Nanobody mutations against a bacterial TIGR02453 family protein

Target, a bacterial TIGR02453 family protein: MATARVRPRFSPKALSFLRALKRHNDREWFKARKDQYETLVRAPMVEVIERLAVDFKTFAPGLVASPRVSLYRIYRDTRFTENKAPLKTHVAAIFPARGLAKHQGAGLYFEVSPLGVWVGGGMYAPETVQLQAVREHIAANVKRLRAIVEAPAFRRTVGALAGERLQRVPRGFASDHEAAEFLKHRQFLAGREFPATFACSPRFYAGLVSVFRHLAPLTTFLNEPLLNGSQLAHHQTIDREPRPAHDQIAK

Starting binder, a 124-residue nanobody: QVQLVESGGGLVQAGGSLKVSCAASGRTFGLLGMAWFRQAPGKEREFVSGIKFNDRTYYADSVKGRFTISRDNTKNTVSLQMDSLKPEDTAVYYCAAGLRFRAGAIDPSDMDYWGQGTQVTVSS

Modelled complex:
Amino acid sequence: MATARVRPRFSPKALSFLRALKRHNDREWFKARKDQYETLVRAPMVEVIERLAVDFKTFAPGLVASPRVSLYRIYRDTRFTENKAPLKTHVAAIFPARGLAKHQGAGLYFEVSPLGVWVGGGMYAPETVQLQAVREHIAANVKRLRAIVEAPAFRRTVGALAGERLQRVPRGFASDHEAAEFLKHRQFLAGREFPATFACSPRFYAGLVSVFRHLAPLTTFLNEPLLNGSQLAHHQTIDREPRPAHDQIAK
Amino acid sequence: QVQLVESGGGLVQAGGSLKVSCAASGRTFGLLGMAWFRQAPGKEREFVSGIKFNDRTYYADSVKGRFTISRDNTKNTVSLQMDSLKPEDTAVYYCAAGLRFRAGAIDPSDMDYWGQGTQVTVSS
């Protein structure tokens, strides 16, 4: 059984490396220490991703977990920001929907940094067409969505559904619709913070899976209208390059 | 592009109150956190308070219990209510916003956008 194997986690040296990188955020410093990055940071993250690829078969079979798709690079995209530091001071992975582009739809995500561990998921920045499809799906299936996000275990684990919301119900829906508060969402996010030392804990992997198990039904719900609605648009879904705005979660 | 504009700074007596606000405009969709930093003359910029997309709030120890950060969920505006002001609170207060969520304290190296600042002066 996979659960009888050593569970992956980071060493405290991974956090120390990321702290040092923050103090010396330049390409030459990093290049001289790339073997430390590979050993302390990247390799443990690859192990986590590969273990999740196995475990997702039982609770999130619709999501992709592979190092090639899921692992974010250490280099920052600085083209559209005032902060020009070349390197990230965290390591992160994204688990997108199978059959959709890497940053299309809802997915799972986590990151580890010296400041903490974030474990989350949902739909970060849907395009207008995608958001409309999701809202129509919510309007037709509000009881099912409530059963997911208002369950006591969900609330205890990841809190309330969050994300940017409109003041008013969007056009095309009644202002007193039973799903009105969900229809106002422009993002559908939930997640949990942990101390940075959690990434080094023997409980790290089990805690990661526990959070993801609660979020997976939300991702399934949100992705259904995207997977069922436009089969003609799916020919490049998994291999699309991420857009800069889409990088908010990981890059 | 995101622009951040602070307002509400000024002069106030010690023990008094002041509210500063930060309005975000432009391509603000996707901002995950907003924060206030401050910089006194001759000192490094320091974290004051932050609020993340899930409305969780964070405060530097030096301002806990005196300052309150809030977000208007229908506007791209974050405000900092500052009560029981002390002369050592005198600084330029900067609004910052980030495109990335971070667990724990908000770090200036994680901020992607900065405002021009607003002066707060607390007289004794």
């Amino acid at each position: 059984m996979a659960t009888a194997r050593v569970r992956p986690r980071f060493s405290p040296k991974a956090l120390s490396f990321l702290r040092a990188l923050k103090r010396h955020n330049d390409r030459e410093w990093f290049k001289a220490r790339k073997d430390q990055y590979e050993t302390l940071v990247r390799a443990p993250m690859v192990e986590v991703i590969e273990r999740l690829a196995v475990d997702f078969k039982t609770f999130a079979p619709g999501l992709v977990a592979s190092p090639r798709v899921s692992l974010y690079r250490i280099y920052r995209d600085t083209r559209f920001t005032e902060n020009k530091a070349p390197l990230k001071t965290h390591v992160a992975a994204i688990f997108p929907a199978r059959g959709l582009a890497k940053h299309q739809g809802a997915g799972l995500y986590f990151e580890v940094s010296p400041l903490g561990v974030w474990v989350g998921g949902g739909m970060y920045a849907p395009e207008t067409v995608q958001l409309q499809a999701v809202r129509e799906h919510i309007a037709a299936n509000v009881k099912r969505l409530r059963a997911i996000v208002e369950a006591p275990a969900f609330r205890r684990t990841v809190g309330a559904l969050a994300g940017e919301r409109l003041q008013r119900v969007p056009r095309g829906f009644a202002s007193d619709h039973e799903a009105a508060e969900f229809l106002k969402h422009r993002q559908f996010l939930a997640g949990r913070e942990f101390p940075a030392t959690f990434a080094c804990s023997p409980r790290f992997y089990a805690g990661l899976v526990s959070v993801f198990r609660h979020l997976a039904p939300l991702t399934t719900f949100l992705n259904e209208p995207l997977l069922n609605g436009s089969q003609l648009a799916h020919h490049q879904t998994i291999d699309r390059e991420p857009r800069p705005a889409h990088d908010q979660i990981a890059k | 592009q995101v622009q951040l504009v602070e307002s509400g700074g000024g002069l106030v007596q010690a023990g008094g109150s002041l509210k500063v606000s930060c309005a975000a405009s432009g391509r603000t969709f996707g901002l995950l956190g907003m924060a206030w930093f401050r910089q006194a003359p001759g000192k490094e910029r320091e974290f004051v308070s932050g609020i993340k997309f899930n409305d969780r709030t964070y405060y530097a120890d030096s301002v806990k219990g005196r300052f309150t950060i809030s977000r208007d969920n229908t506007k791209n505006t974050v405000s900092l209510q500052m009560d029981s002001l002390k002369p050592e609170d005198t600084a330029v207060y900067y609004c910052a916003a980030g495109l990335r969520f971070r667990a724990g304290a908000i770090d200036p190296s994680d901020m992607d956008y900065w405002g021009q600042g607003t002066q707060v002066t607390v007289s004794s």

The site spans target strands bearing E111, W118, L189 and E193, along with neighboring loops. The binder's CDR1 lies against target Y124, CDR2 meets the strands, and CDR3 reaches from the strands to target K22, R76 and the F80 to N83 loop. Numbering is sequential along each chain, not by an antibody scheme.

All structures and binding effects here are inferred by computation, not observed in experiments. Each candidate mutates the baseline, the best binder so far, and is compared with it.

Candidate 1. What does M111L in CDR3 do? Result: Predicted affinity is lower. Binder M111 only grazes target N83, and the mutant has no reliable pose. So slight a contact does not explain the loss, though branched leucine may suit the loop's shape less well. The starting design remains the baseline.

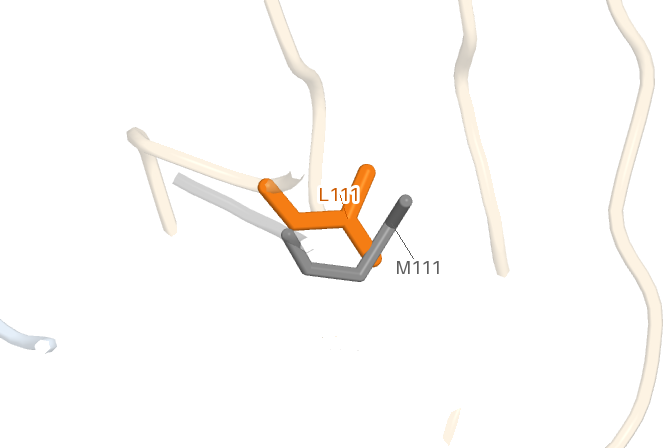
M111L has no target residue near enough to draw; close-ups show the old side chain in gray, the new in orange and target residues in blue. Each close-up shows one of several predicted models, with close polar atoms joined by dashes; a bond that most other predictions lack is treated as absent in the text.

Candidate 2. How does F29N/D107I, in CDR1 and CDR3, fare? Result: The modelled interface deteriorates sharply. Binder F29 rests on target A125, R186 and Q187, while binder D107 forms a salt bridge with target K22 and touches L115. The pair removes an aromatic ring and a complementary charge, and either loss could matter. No dependable pose emerges, and neither mutation is kept.

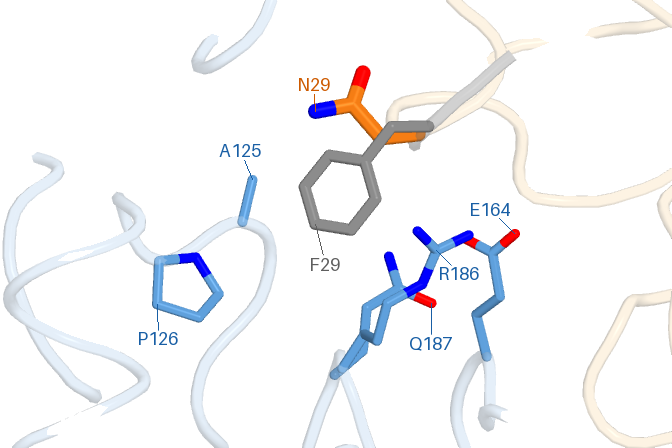
F29N, overlaid on the earlier design's pose, with target A125, R186 and Q187.

Candidate 3. What follows from Y113F in CDR3? Result: Predicted affinity is about the same. Binder Y113 hydrogen-bonds to the backbone of target F80, whereas phenylalanine, lacking the hydroxyl, packs against target T81. Elsewhere, binder D110 gains a salt bridge with target K22. The hydroxyl appears dispensable, but the baseline stays.

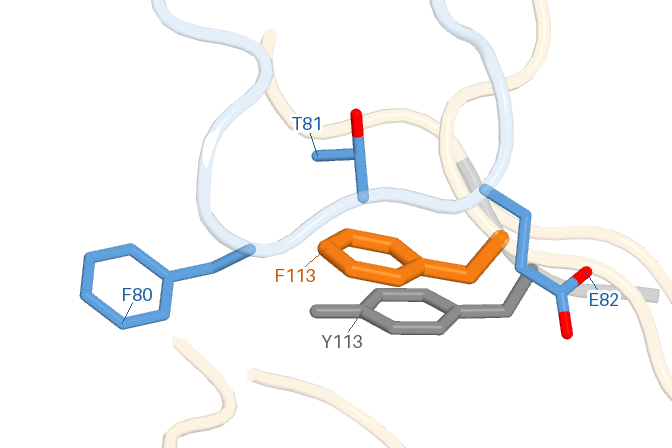
Y113F beside target F80, T81 and E82.

Candidate 4. What about Y113N at the same position? Result: This mutation is predicted to impair binding. Asparagine can form hydrogen bonds but is shorter and has no ring, and the binder cannot be placed with confidence. Since phenylalanine is tolerated, aromatic bulk seems to matter more than polarity here. Tyrosine stays.

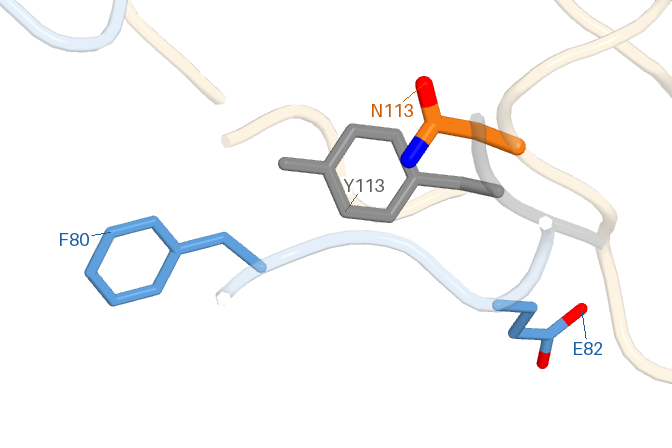
Y113N beside target F80 and E82.

Candidate 5. What is the effect of Y58G/L99T, in CDR2 and CDR3? Result: The modelled interface deteriorates. Binder Y58 hydrogen-bonds to target E193, and binder L99 brushes target Y124 and Q248. Glycine cannot supply that side-chain bond, and threonine offers less nonpolar surface. The pose is uncertain and the effects cannot be separated, so the pair is dropped without a clear culprit.

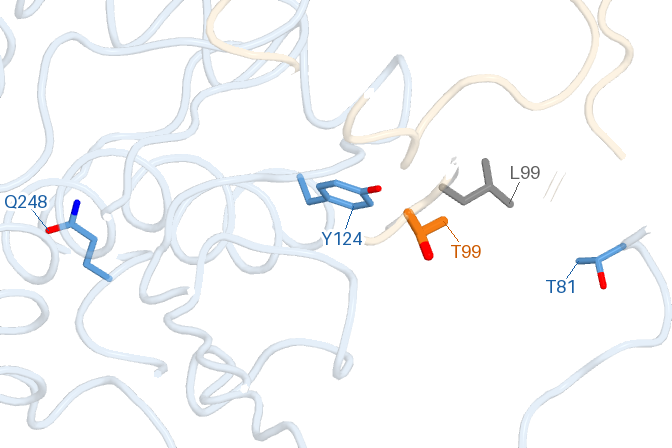
L99T with target T81, Y124 and Q248.

Candidate 6. How does S109E in CDR3 compare? Result: Predicted affinity is lower. Binder S109 makes a backbone hydrogen bond with target N83, which glutamate could in principle keep, so that contact does not explain the decline. Extra charge near the binder's acidic D107, D110 and D112 may be unfavorable, but there is no trustworthy pose to check. Serine stays.

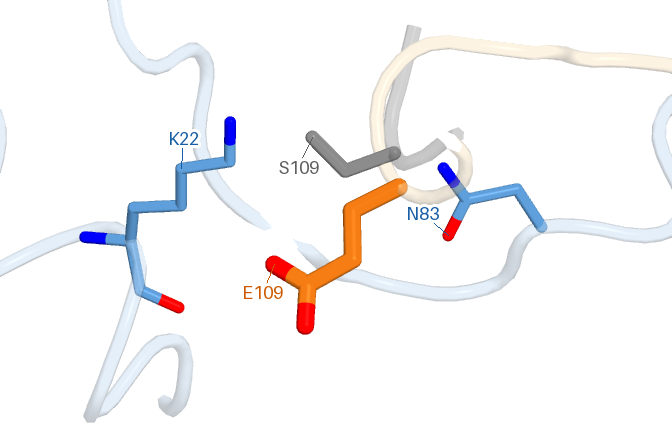
S109E near target K22 and N83.

Candidate 7. What happens with F53Y/G104A, in CDR2 and CDR3? Result: The modelled interface improves. Binder F53 packs against target W118, A162 and L189; tyrosine keeps the first two contacts and adds a hydrogen bond to W118. Binder G104 skims target L115 and E193, while alanine makes no consistent contact, though it may stiffen the loop. The pose shifts, bringing binder R100 onto target H90 and breaking the salt bridge between binder R56 and target E193. Neither mutation can be credited alone, and together they form the new baseline.

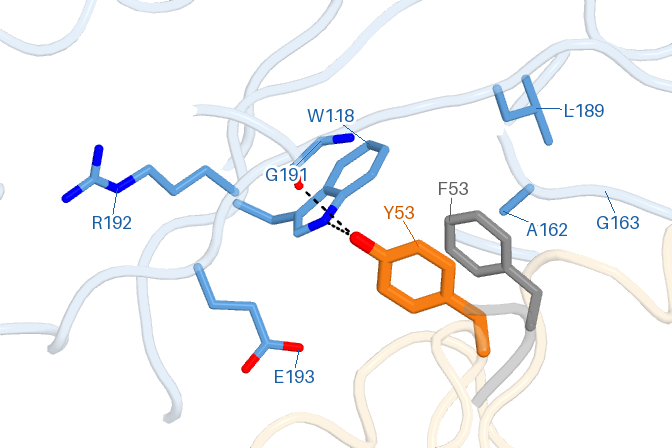
F53Y with target W118, A162, L189 and E193.

Candidate 8. How does Y53N/Y113S, in CDR2 and CDR3, fare? Result: Predicted affinity is far lower. Binder Y53 sits on target W118 and A162, and binder Y113 now rests on target T81. Small polar side chains probably cannot replace these two rings, although their separate costs are unknown. The model finds no convincing pose, and both tyrosines stay.

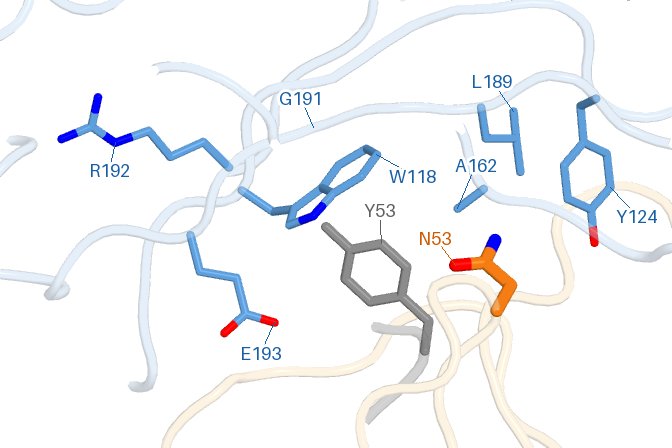
Y53N with target W118, A162 and L189.

Candidate 9. What does T28W/Y53V, in CDR1 and CDR2, do? Result: The pair is predicted to impair binding severely. Binder T28 lies against target Y124 and I249, where tryptophan may be too bulky. Valine at binder position 53 is nonpolar but lacks tyrosine's reach and its hydrogen bond to target W118. Either could account for the unresolved pose, and the baseline holds.

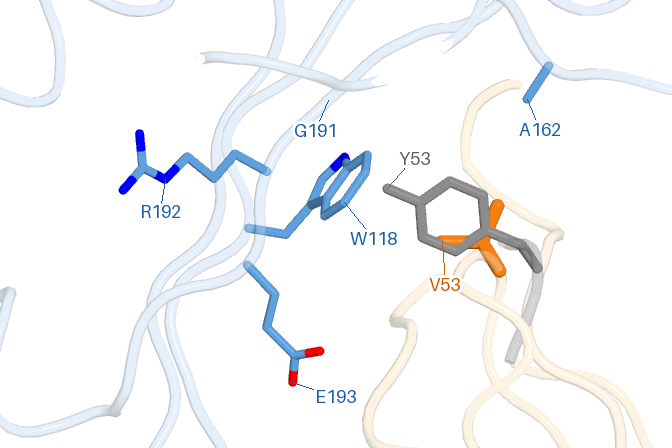
Y53V with target W118, A162 and E193.

Candidate 10. And G26E/Y53E, also in CDR1 and CDR2? Result: The modelled interface deteriorates markedly. Binder G26 has no lasting target contact, though glycine may help shape the loop. Glutamate at binder position 53 would put a negative charge on a largely nonpolar patch near target E193. No reliable pose is found, and the pair is discarded. These losses suggest that position 53 favors a ring, but each involves a second mutation.

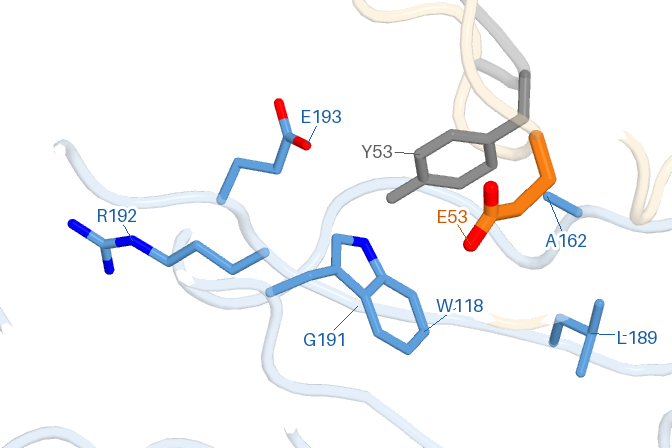
Y53E with target W118, L189 and E193.

Candidate 11. What follows from R102L in CDR3? Result: Predicted affinity is much higher. Binder R102 forms a salt bridge with target E111, whereas leucine packs against target E111, L115, G116, V117, W118 and E193. The pose shifts, and binder R100 gains a hydrogen bond to target S113. Despite its flanking acids, this patch seems to reward close nonpolar packing over an ion pair, whose partners must shed water to meet. R102L joins the baseline.

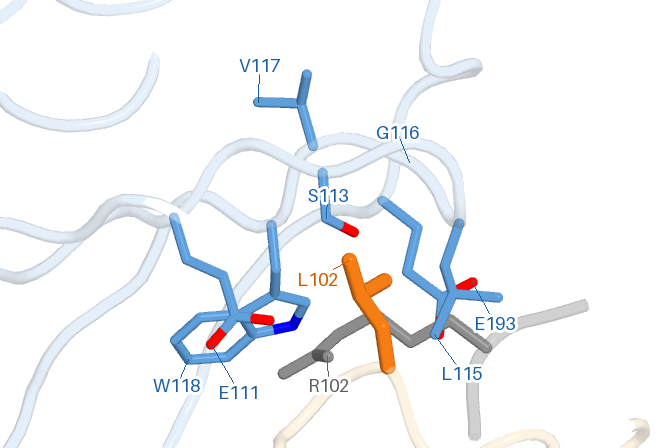
R102L with target E111, L115, G116, V117, W118 and E193.

Candidate 12. How does L102Y/S109N in CDR3 compare? Result: The modelled interface deteriorates. Of the broad packing made by binder L102, tyrosine retains only target L115. Binder N109 preserves serine's backbone hydrogen bond to target N83. The contacts suggest that the ring fits poorly, though L102Y is not tested alone. The baseline is unchanged.

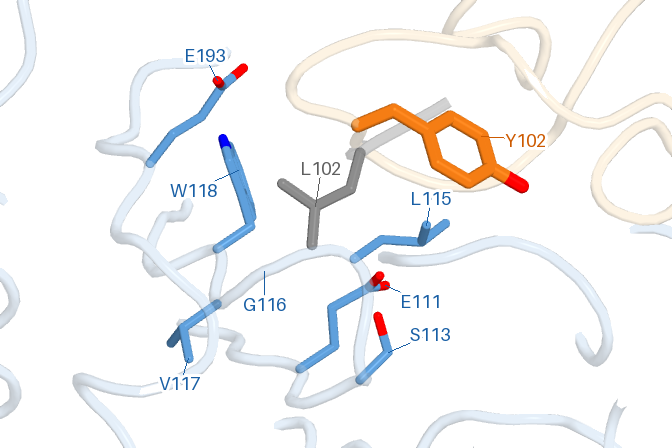
L102Y with target E111, L115, W118 and E193.

Candidate 13. What is the effect of F29S/M111Y, in CDR1 and CDR3? Result: The pair is predicted to improve binding. Serine at binder position 29 gives up packing on target A125 and R186 but keeps a backbone hydrogen bond to Q187. Binder Y111 keeps the backbone bond that methionine now makes with target N83. Elsewhere, binder A103 gains a backbone bond to target E193 and binder W114 settles against target E82, while the binder's D107 salt bridge and Y113 hydrogen bond disappear. The benefit may be indirect and cannot be assigned to either mutation. Both enter the baseline.

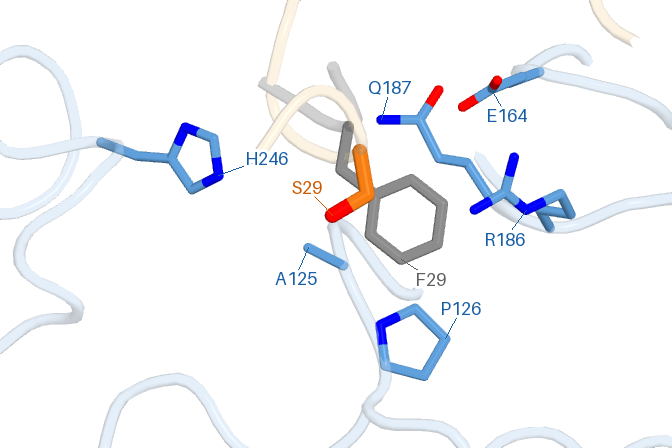
F29S with target A125, R186 and Q187.

Candidate 14. What happens with G30S/A104D, in CDR1 and CDR3? Result: Predicted affinity is lower. Binder S30 retains glycine's backbone hydrogen bond to target Y124, and binder D104 presses on target L115, which alanine only grazes. However, binder R100 loses the salt bridge it has by now formed with target E111 and its hydrogen bond to S113, and binder A103 loses its bond to target E193. New contacts with target T89, E164 and L189 apparently do not compensate. Neither mutation is kept.

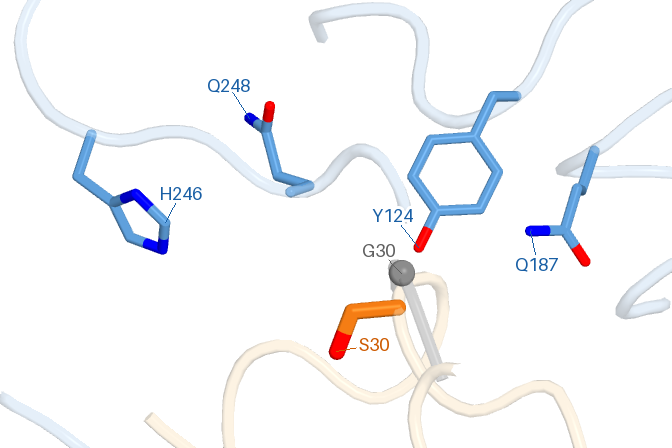
G30S with target Y124, Q187 and Q248.

Candidate 15. How does R27H/F101D, in CDR1 and CDR3, fare? Result: The modelled interface deteriorates greatly. Binder R27 has no persistent contact, and histidine merely brushes target R243. Binder F101 packs against target Y109 and W118, whereas aspartate makes only glancing contact with target W118 and E193. Binder Y53 also loses its hydrogen bond to target W118. Placing an acid on this aromatic surface is the likelier cause, though it is not isolated. The baseline stands.

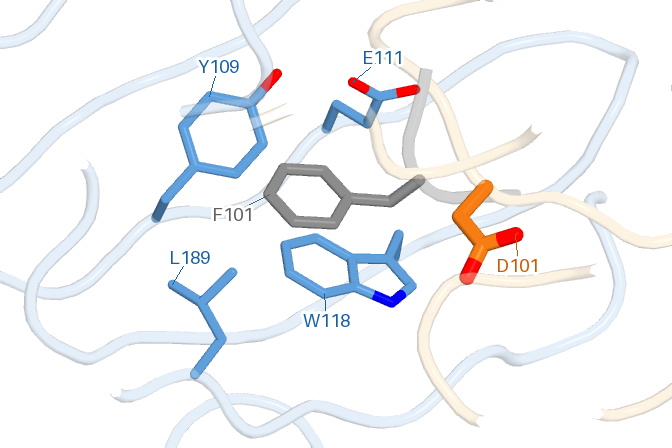
F101D with target Y109, E111, W118 and L189.

Candidate 16. What does Y113W in CDR3 do? Result: Predicted affinity is essentially unchanged. Tryptophan keeps tyrosine's packing on target T81 and adds a hydrogen bond to the target F80 backbone. Meanwhile, binder S29 loses its bond to target Q187 and binder W114 its packing on target E82, which may offset the gain. Another ring is tolerated, but tyrosine stays.

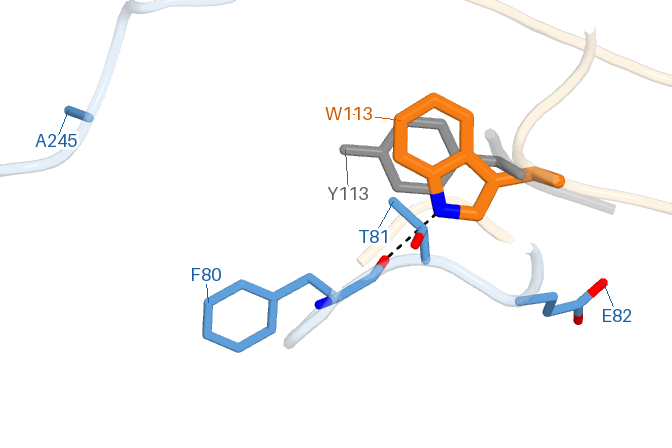
Y113W beside target F80, T81 and E82.

Candidate 17. What follows from L99M in CDR3? Result: The modelled interface holds roughly steady. Binder L99 now lies against target Q248 and I249, while methionine meets target K251 instead. This region near the target's C-terminus seems to accept either nonpolar side chain. Leucine is retained.

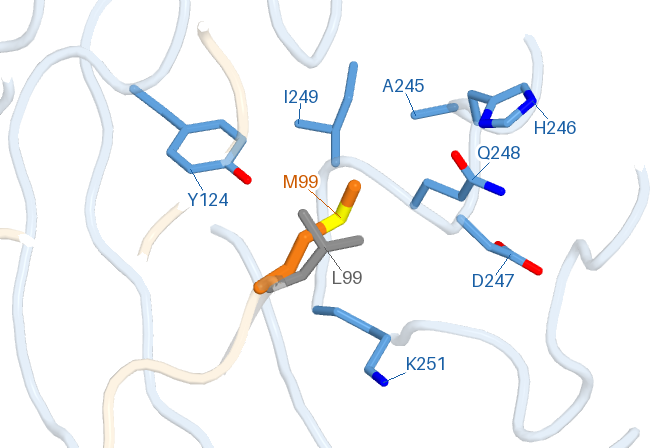
L99M with target Q248, I249 and K251.

The best design overall is candidate 13, carrying F29S/F53Y/R102L/G104A/M111Y. Its predicted affinity is far higher than the starting binder's, and its interface is modelled with confidence.

Final binder: QVQLVESGGGLVQAGGSLKVSCAASGRTSGLLGMAWFRQAPGKEREFVSGIKYNDRTYYADSVKGRFTISRDNTKNTVSLQMDSLKPEDTAVYYCAAGLRFLAAAIDPSDYDYWGQGTQVTVSS

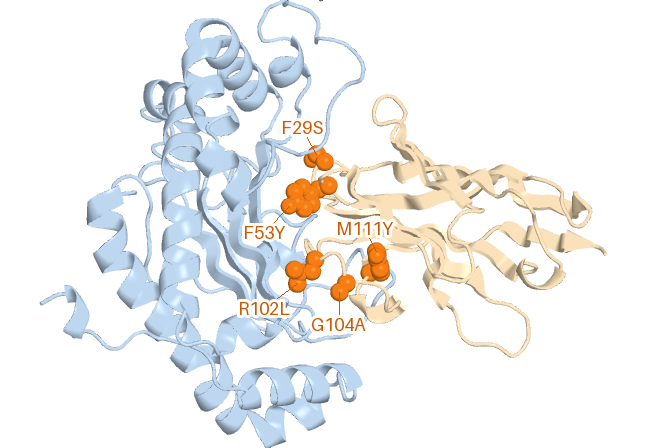
The final complex, with the target in pale blue, the binder in pale orange and side chains that differ from the start as orange spheres.

What does this target want from a binder? The predictions favor nonpolar packing around target W118. The clearest preference is for leucine over arginine at binder position 102, with support from aromatic side chains at 53 and 101, and tyrosine at 53 adding a hydrogen bond. Binder position 113 favors a ring against target T81, whether tyrosine, phenylalanine or tryptophan, and 99 accepts leucine or methionine.

Around this core, the best model pairs binder R100 with target E111, binder D110 with target K22, and binder D112 with target R76. Backbone hydrogen bonds link binder residues 29, 30 and 103 to target Q187, Y124 and E193, respectively, and binder 109, 111, 112 and 114 to the target's E82 and N83 loop.

The predictions disfavor glutamate at binder position 109, leucine at 111 and asparagine at 113. With less certainty, because the evidence comes from paired mutations, they also argue against small or acidic side chains at 53, an acid at 101 and tyrosine at 102.